User: The target is an HTH arsR-type domain-containing protein from Candidatus Taylorbacteria.

Target sequence: MLRKYRNMLKQSHILKIKKSISRERPDLSDTFSVLGDKTRYKIIELLSRNKTLCVSDLSAILDVSMSCISQHLRILEMSGLVKSNRQGQSICYSYTNTDPKINAIVDLIFY

Starting binder sequence: GFEEKLSAPLAAAKFILKKFDERSERKIKEAGNPSIELLEDIARKKARLKQLIQEIGEELIEKHQ

Predicted complex (target, then binder):
């Protein structure tokens, strides 16, 4: 299998593909890895249907510790998929999507 | 190894595809008598998703050669 993939990409097309990818597209593998987690998938699904949810809301809905939810939300925030809003003593999150290519991928995954 | 570098994104892609199929099945069930347009839209979306997964595989091979 690995030799087969390598042979497919040894042709002069490899350089052309790399140039096209680096200029036009965010890292697809990172996006899929972020969204391909059971908990992060559910968080984005919930935030796409609700304007804002706080860490405590997500913890209660998903039956996952607040510490675990916060860790997943930080990963999502670092990926540009959510943003935090402070509401008094609570930290709350909204779905955000400023990159059109990422937005199209998310719309496809969660259609 | 190289296979280990591919395994996490491949697992994520498999999870996403499974969830896509589950969502598609729900939409068909909720329609009761799904239209040709609904079935064609689902097929187009699935083909696009599979294309993205293939691009991920090519991207990972390029990064880790």
């Amino acid at each position: 299998m690995l030799r087969k993939y390598r042979n497919m990409l040894k042709q002069s097309h490899i350089l052309k593909i790399k140039k096209s990818i680096s200029r036009e597209r965010p890292d697809l593998s990172d996006t899929f890895s972020v969204l391909g987690d059971k908990t992060r998938y559910k968080i984005i699904e919930l935030l796409s249907r609700n304007k804002t949810l706080c860490v405590s809301d997500l913890s209660a809905i998903l039956d996952v510790s607040m510490s675990c939810i916060s860790q997943h939300l930080r990963i999502l925030e670092m990926s540009g998929l959510v943003k935090s809003n402070r509401q008094g003593q609570s930290i709350c999150y909204s779905y955000t999507n400023t990159d059109p290519k990422i937005n199209a991928i998310v719309d496809l995954i969660f259609y | 190894g190289f296979e280990e570098k591919l395994s996490a994104p491949l697992a994520a892609a498999k999870f996403i595809l499974k969830k896509f199929d589950e969502r598609s099945e729900r939409k068909i069930k909720e329609a009761g008598n799904p239209s040709i347009e609904l079935l064609e839209d689902i097929a187009r979306k699935k083909a696009r998703l599979k294309q993205l997964i293939q691009e991920i595989g090519e991207e990972l091979i390029e990064k880790h050669q």

Advisor: Every structure and every effect on binding discussed here is a computed prediction, not a measurement.

User: The first round changes leucine 60 to phenylalanine and glutamate 62 to aspartate in the binder's second helix. Leu60 grazes the target's Ser29, while Glu62 has no lasting contact. Will these substitutions let the binder engage the target more strongly?

Advisor: No, less strongly, the prediction says. Neither new side chain holds a contact with the target, and losing so light a touch hardly explains the drop. The starting design remains the current lead.

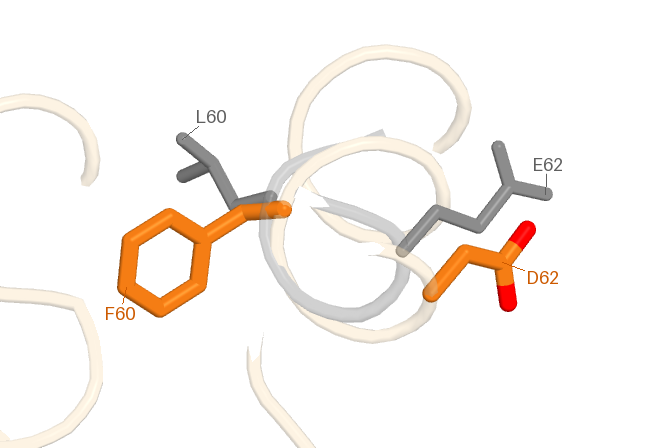
Leucine 60 to phenylalanine and glutamate 62 to aspartate, with old side chains gray, new ones orange, and no target residue (blue in later views) near enough to draw. Here and below, any dashes link polar atoms that lie close in one sampled model; the discussion ignores those that don't recur across predictions.

User: Next come alanine 12 to glutamine and serine 24 to tyrosine in the first helix. Ala12 rests against the target's Gly36, and Ser24 hydrogen-bonds to its Tyr111. Is the pair expected to be affinity-enhancing or affinity-reducing?

Advisor: Expected to be strongly reducing, so neither is kept. No reliable bound arrangement emerges. Both substitutions put a larger side chain where a small one sits close to the target, so crowding is plausible at either site.

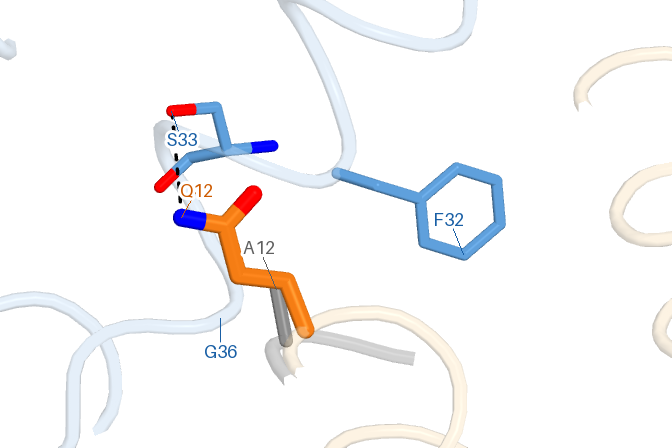
Alanine 12 to glutamine, with the target's Phe32, Ser33 and Gly36.

User: In the second helix, Leu49 lies against the target's Phe32 and Leu108, and Glu55 brushes its Leu28. With leucine 49 to serine and glutamate 55 to arginine, how does the variant bind compared with the current lead?

Advisor: It is predicted to bind far more weakly, and is dropped. Its position on the target becomes uncertain. A small, polar serine probably leaves that hydrophobic patch uncovered, though the charge reversal may contribute.

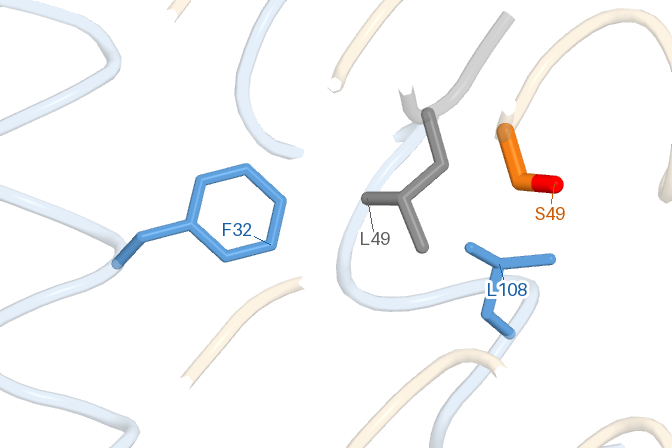
Leucine 49 to serine, with the target's Phe32 and Leu108.

User: Will leucine 49 to valine, together with lysine 45 to proline, strengthen engagement? Besides Leu49's hydrophobic contacts, this involves Lys45, which leans on the target's Leu108 and Tyr111.

Advisor: No, modelled binding is much weaker, and the current lead stands. The complex cannot be placed with confidence. Proline tends to break helices and valine has less reach than leucine, so either could disrupt this face of the second helix.

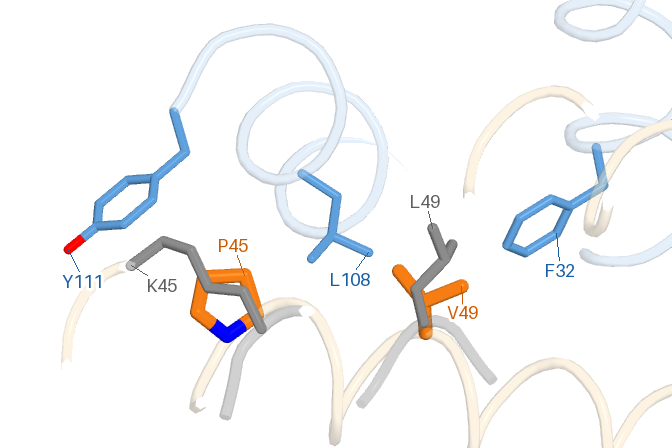
Leucine 49 to valine and lysine 45 to proline, with the target's Phe32, Leu108 and Tyr111.

User: The binder's Phe15 covers the target's Gly36, Asp37, Lys38 and Tyr41, and its Arg48 meets the target's Leu108. Should phenylalanine 15 to glutamine with arginine 48 to methionine raise or lower affinity?

Advisor: It is expected to lower it, so the pair is set aside. Met48 still meets Leu108, but Gln15 only skims Gly36 and Lys38, and the binder's Ala12 and Ile16 lose Gly36. The broad aromatic ring likely helps seat the first helix, although the methionine is not cleared of blame.

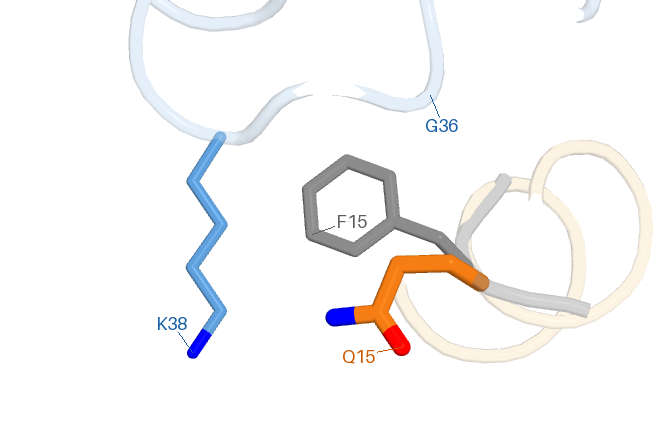
Phenylalanine 15 to glutamine, the old binder overlaid on the new pose, with the target's Gly36 and Lys38.

User: Now take phenylalanine 15 to glutamate, at that same patch, with phenylalanine 20 to isoleucine. Phe20, also in the first helix, sits against the target's Tyr111. How does this variant compare?

Advisor: It binds far more weakly in the prediction and is discarded. Glu15 holds no contact, and Ile20 only just reaches the target's Leu108 and Ile109. The binder shifts, gaining some contacts, but its Ala12 and Ile16 leave the target's Gly36 and its Arg23 loses a hydrogen bond to the target's Tyr41. Removing both rings probably unseats the helix.

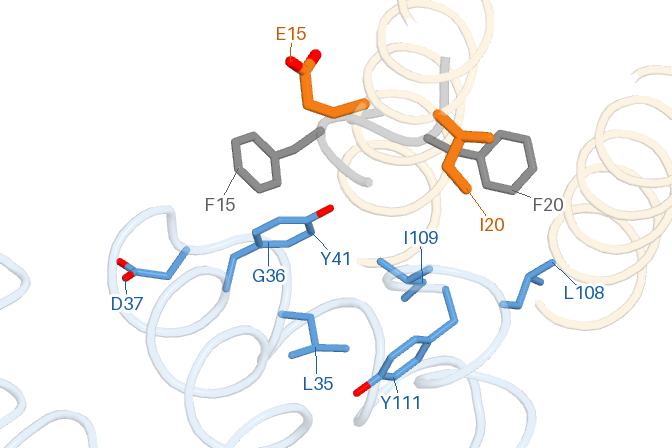
Phenylalanine 15 to glutamate and phenylalanine 20 to isoleucine, with target residues including Gly36, Tyr41 and Tyr111.

User: Will serine 24 to asparagine and leucine 49 to phenylalanine give stronger engagement? Ser24 bonds to the target's Tyr111, and Leu49 contacts its Phe32 and Leu108.

Advisor: No, weaker engagement is predicted, leaving the current lead unchanged. Phe49 keeps both partners, but Asn24 loses the hydrogen bonds. The binder's Phe20 and Arg23 also stop resting on Tyr111, although Lys27 and Lys45 now bond to its backbone. Serine may simply fit best here, but the bulkier Phe49 could also disturb the seating.

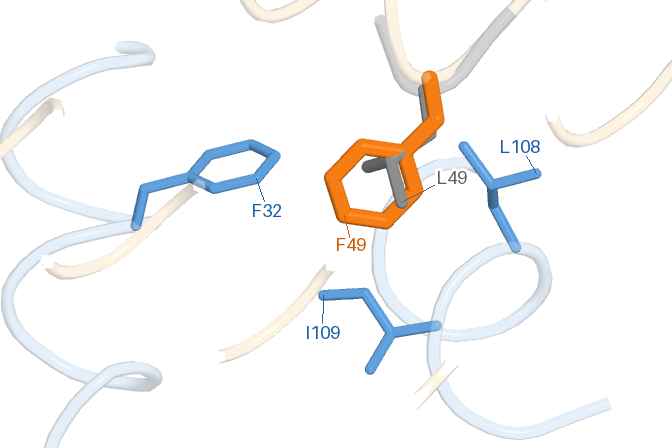
Leucine 49 to phenylalanine, with the target's Phe32, Leu108 and Ile109.

User: What is expected for affinity from phenylalanine 20 to histidine and glutamine 65 to methionine? Phe20 touches the target's Tyr111, while Gln65, at the binder's tip, makes no stable contact.

Advisor: A large reduction is expected, so both are rejected. Met65 stays clear of the target, and His20 merely grazes its Leu108. The binder's Arg23 and Ser24 lose contacts with Tyr111, despite new backbone hydrogen bonds nearby. This suggests position 20 needs a large hydrophobic ring rather than a smaller, polar one.

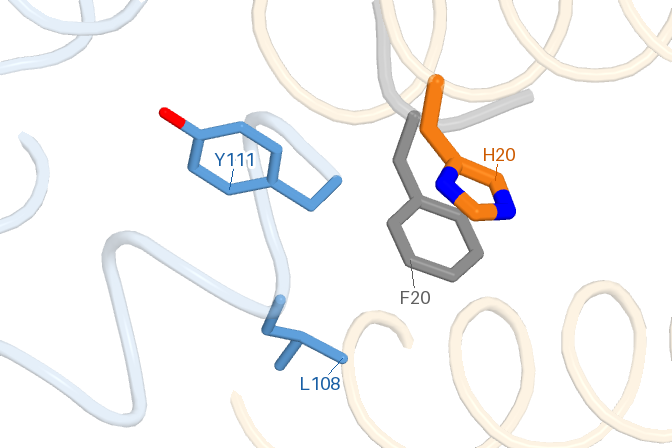
Phenylalanine 20 to histidine, with the target's Leu108 and Tyr111.

User: Glu3, early in the binder's first helix, has no regular partner, and Arg48 contacts the target's Leu108. How does binding compare after glutamate 3 to aspartate and arginine 48 to lysine?

Advisor: It is predicted to bind about as the current lead does, so nothing is adopted. Asp3 remains free and Lys48 still meets Leu108. Lysine presumably serves because it preserves both the long hydrocarbon stem and the positive charge.

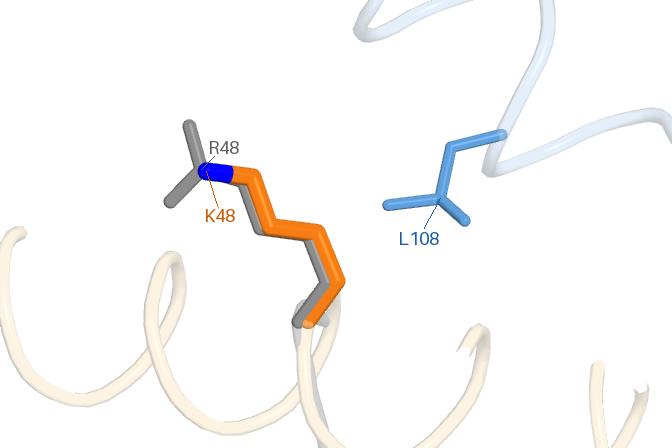
Arginine 48 to lysine, with the target's Leu108.

User: In the second helix, Leu38 has no sustained target contact and Ile42 lightly touches the target's Tyr111. Will leucine 38 to tryptophan and isoleucine 42 to valine make the binder engage more strongly?

Advisor: Yes, more strongly in the prediction, and this variant becomes the current lead. Trp38 just reaches Tyr111, and Val42 settles against it more fully than isoleucine did. Together they may form a snugger hydrophobic cradle for the target's last residue, though neither can be credited alone.

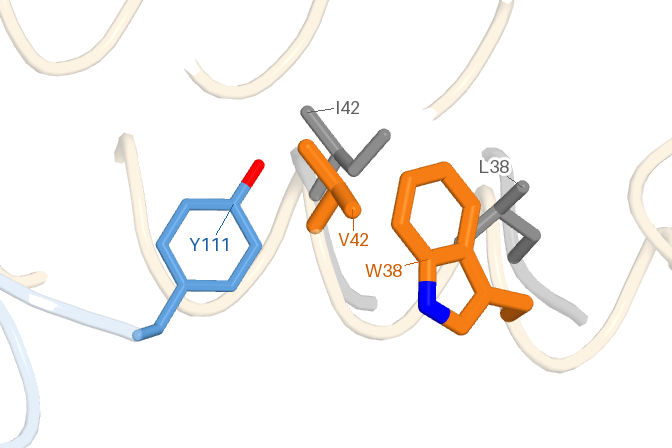
Isoleucine 42 to valine and leucine 38 to tryptophan, with the target's Tyr111.

User: On that background, are isoleucine 16 to valine and phenylalanine 20 to glutamate expected to enhance or reduce affinity? Ile16 nestles among the target's Phe32, Leu35, Gly36 and Ile109, and Phe20 adjoins its Tyr111.

Advisor: Expected to reduce it sharply, so neither carries forward. No trustworthy complex is found. A charge replacing the hydrophobic ring at position 20 is the likelier cause, given the other variants there, but valine's share is unknown.

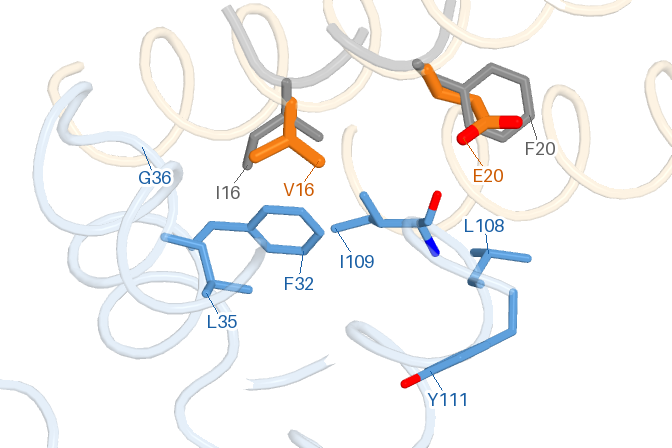
Isoleucine 16 to valine and phenylalanine 20 to glutamate, with target residues including Phe32, Ile109 and Tyr111.

User: How does the variant with alanine 11 to lysine and isoleucine 16 to threonine compare? In the first helix, Ala11 has no persistent contact, while Ile16 occupies that largely hydrophobic site.

Advisor: It is predicted to bind far more tightly and becomes the current lead, retaining Trp38 and Val42. Lys11 brushes the target's Gly36, and Thr16 keeps only Ile109. Elsewhere, the binder's Lys5 gains a salt bridge to the target's Asp30, and Ala12 moves from Gly36 onto Phe32 and Ser33. The binder's Arg23 loses its hydrogen bond to Tyr41, and its Leu49 leaves Phe32. The gain may come from this reseating, which either substitution could drive.

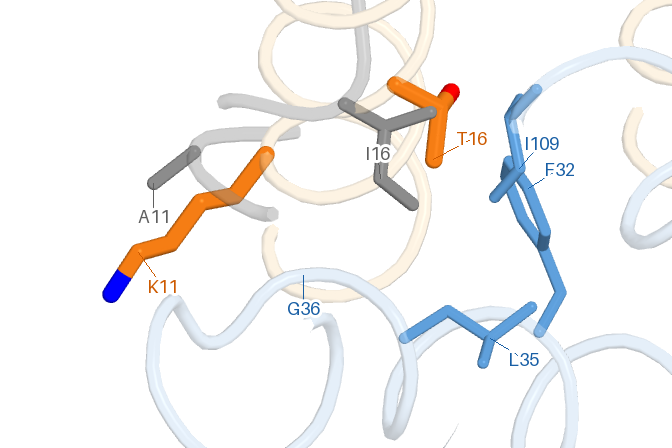
Isoleucine 16 to threonine and alanine 11 to lysine, with the target's Phe32, Leu35, Gly36 and Ile109.

User: Will lysine 45 to leucine and isoleucine 56 to valine strengthen engagement? In the second helix, Lys45 lies along the target's Leu108 and Tyr111, and Ile56 against its Leu28, Ser29 and Phe32.

Advisor: No, the computed engagement is much weaker, and the current lead holds. The binder finds no dependable placement. Leucine lacks lysine's reach and charge, while valine may underfill the hydrophobic site at position 56.

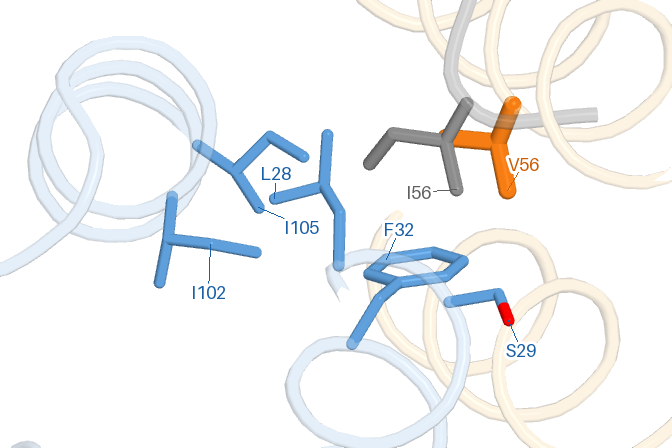
Isoleucine 56 to valine, overlaid on the earlier pose, with target residues including Leu28, Ser29 and Phe32.

User: The binder's Pro9 skims the target's Ser29, Phe32 and Ser33, and Phe20 now contacts both its Leu108 and Tyr111. Should proline 9 to leucine with phenylalanine 20 to aspartate enhance or reduce affinity?

Advisor: It is expected to reduce it greatly, and is not retained. The bound arrangement is unresolved. A short, charged aspartate seems ill suited to these hydrophobic neighbors, consistent with every other replacement of Phe20, though Leu9 may add to the damage.

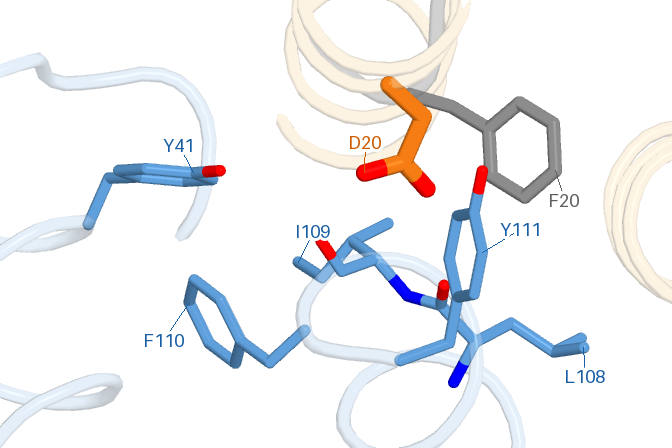
Phenylalanine 20 to aspartate, overlaid on the earlier pose, with target residues including Leu108 and Tyr111.

User: How does arginine 48 to methionine with isoleucine 56 to valine compare? Arg48 still meets the target's Leu108, and Ile56 its Leu28, Ser29 and Phe32.

Advisor: The variant is predicted to bind far more weakly and is passed over. Both new residues keep the same partners, so local contacts do not explain it. Farther away, a few contacts form, but the binder's Lys5 loses its salt bridge, and Phe15 and Phe20 lose the target's Asp37 and Leu108, respectively. A subtle change in seating may be responsible.

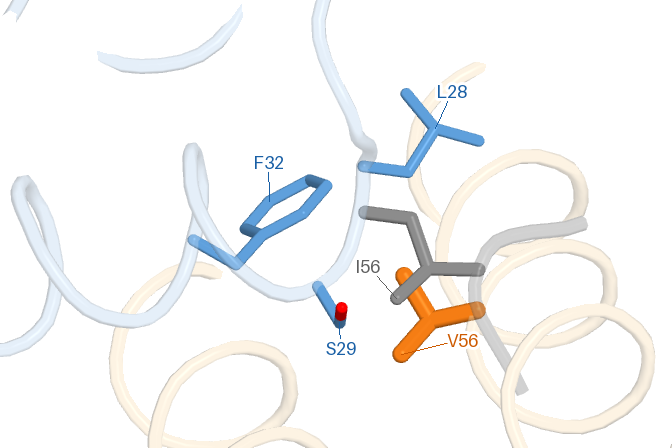
Isoleucine 56 to valine, the old binder overlaid on the new pose, with the target's Leu28, Ser29 and Phe32.

User: Will leucine 49 to serine and isoleucine 56 to threonine give stronger engagement? Leu49 now rests on the target's Ile105 and Ile109, with Ile56 still beside its Leu28, Ser29 and Phe32.

Advisor: No, far weaker engagement is predicted, so the current lead stays. No convincing complex forms. Both substitutions put a smaller, polar side chain against hydrophobic surface, probably undermining the second helix's grip.

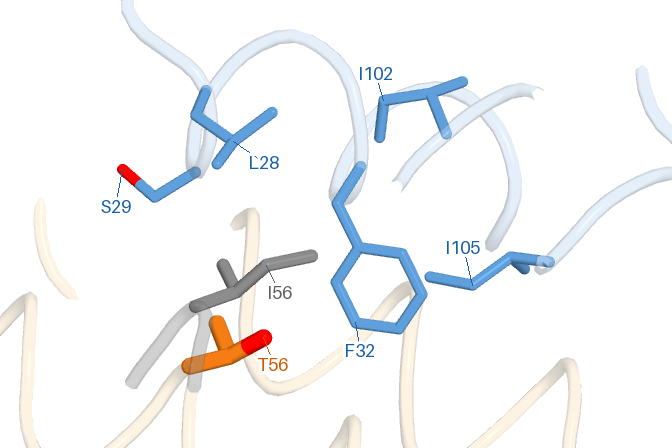
Isoleucine 56 to threonine, overlaid on the earlier pose, with target residues including Leu28, Ser29 and Phe32.

User: Which design comes out best overall, and what does this target want from a binder?

Advisor: The best combines alanine 11 to lysine, isoleucine 16 to threonine, leucine 38 to tryptophan and isoleucine 42 to valine. Its interface is confidently modelled, and it is predicted to bind far more tightly than the starting design.

Final binder sequence: GFEEKLSAPLKAAKFTLKKFDERSERKIKEAGNPSIEWLEDVARKKARLKQLIQEIGEELIEKHQ

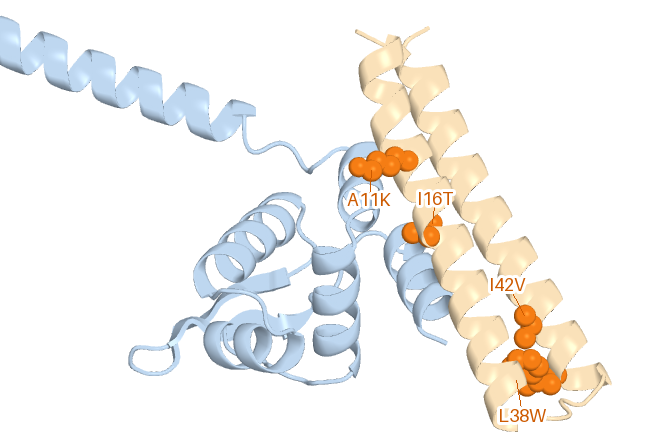
The whole final complex, with the target pale blue, the binder pale orange and the changed side chains as orange spheres.

The predictions favor two helices covering the target's hydrophobic surface from Leu28 and Phe32 across to Ile105, Leu108, Ile109 and Tyr111. On the binder's first helix, they favor phenylalanines at 15 and 20, a small residue at 12, serine at 24 for hydrogen bonding, and Thr16 paired with Lys11. On the second, they favor leucine at 49, isoleucine at 56, long positive side chains at 45 and 48, and Trp38 paired with Val42 near the target's Tyr111.

Around this core, the final model has salt bridges from the binder's Lys5, Arg23 and Lys63 to the target's Asp30, Glu45 and Asp27, respectively, and from the binder's Glu55 and Glu59 to the target's Lys101.

Because all substitutions come in pairs, individual preferences remain inferences. With that caution, the predictions argue against polar or charged replacements for Phe15 and Phe20, smaller side chains at 49 and 56, added bulk at 12 and 24, and proline in the middle of the second helix.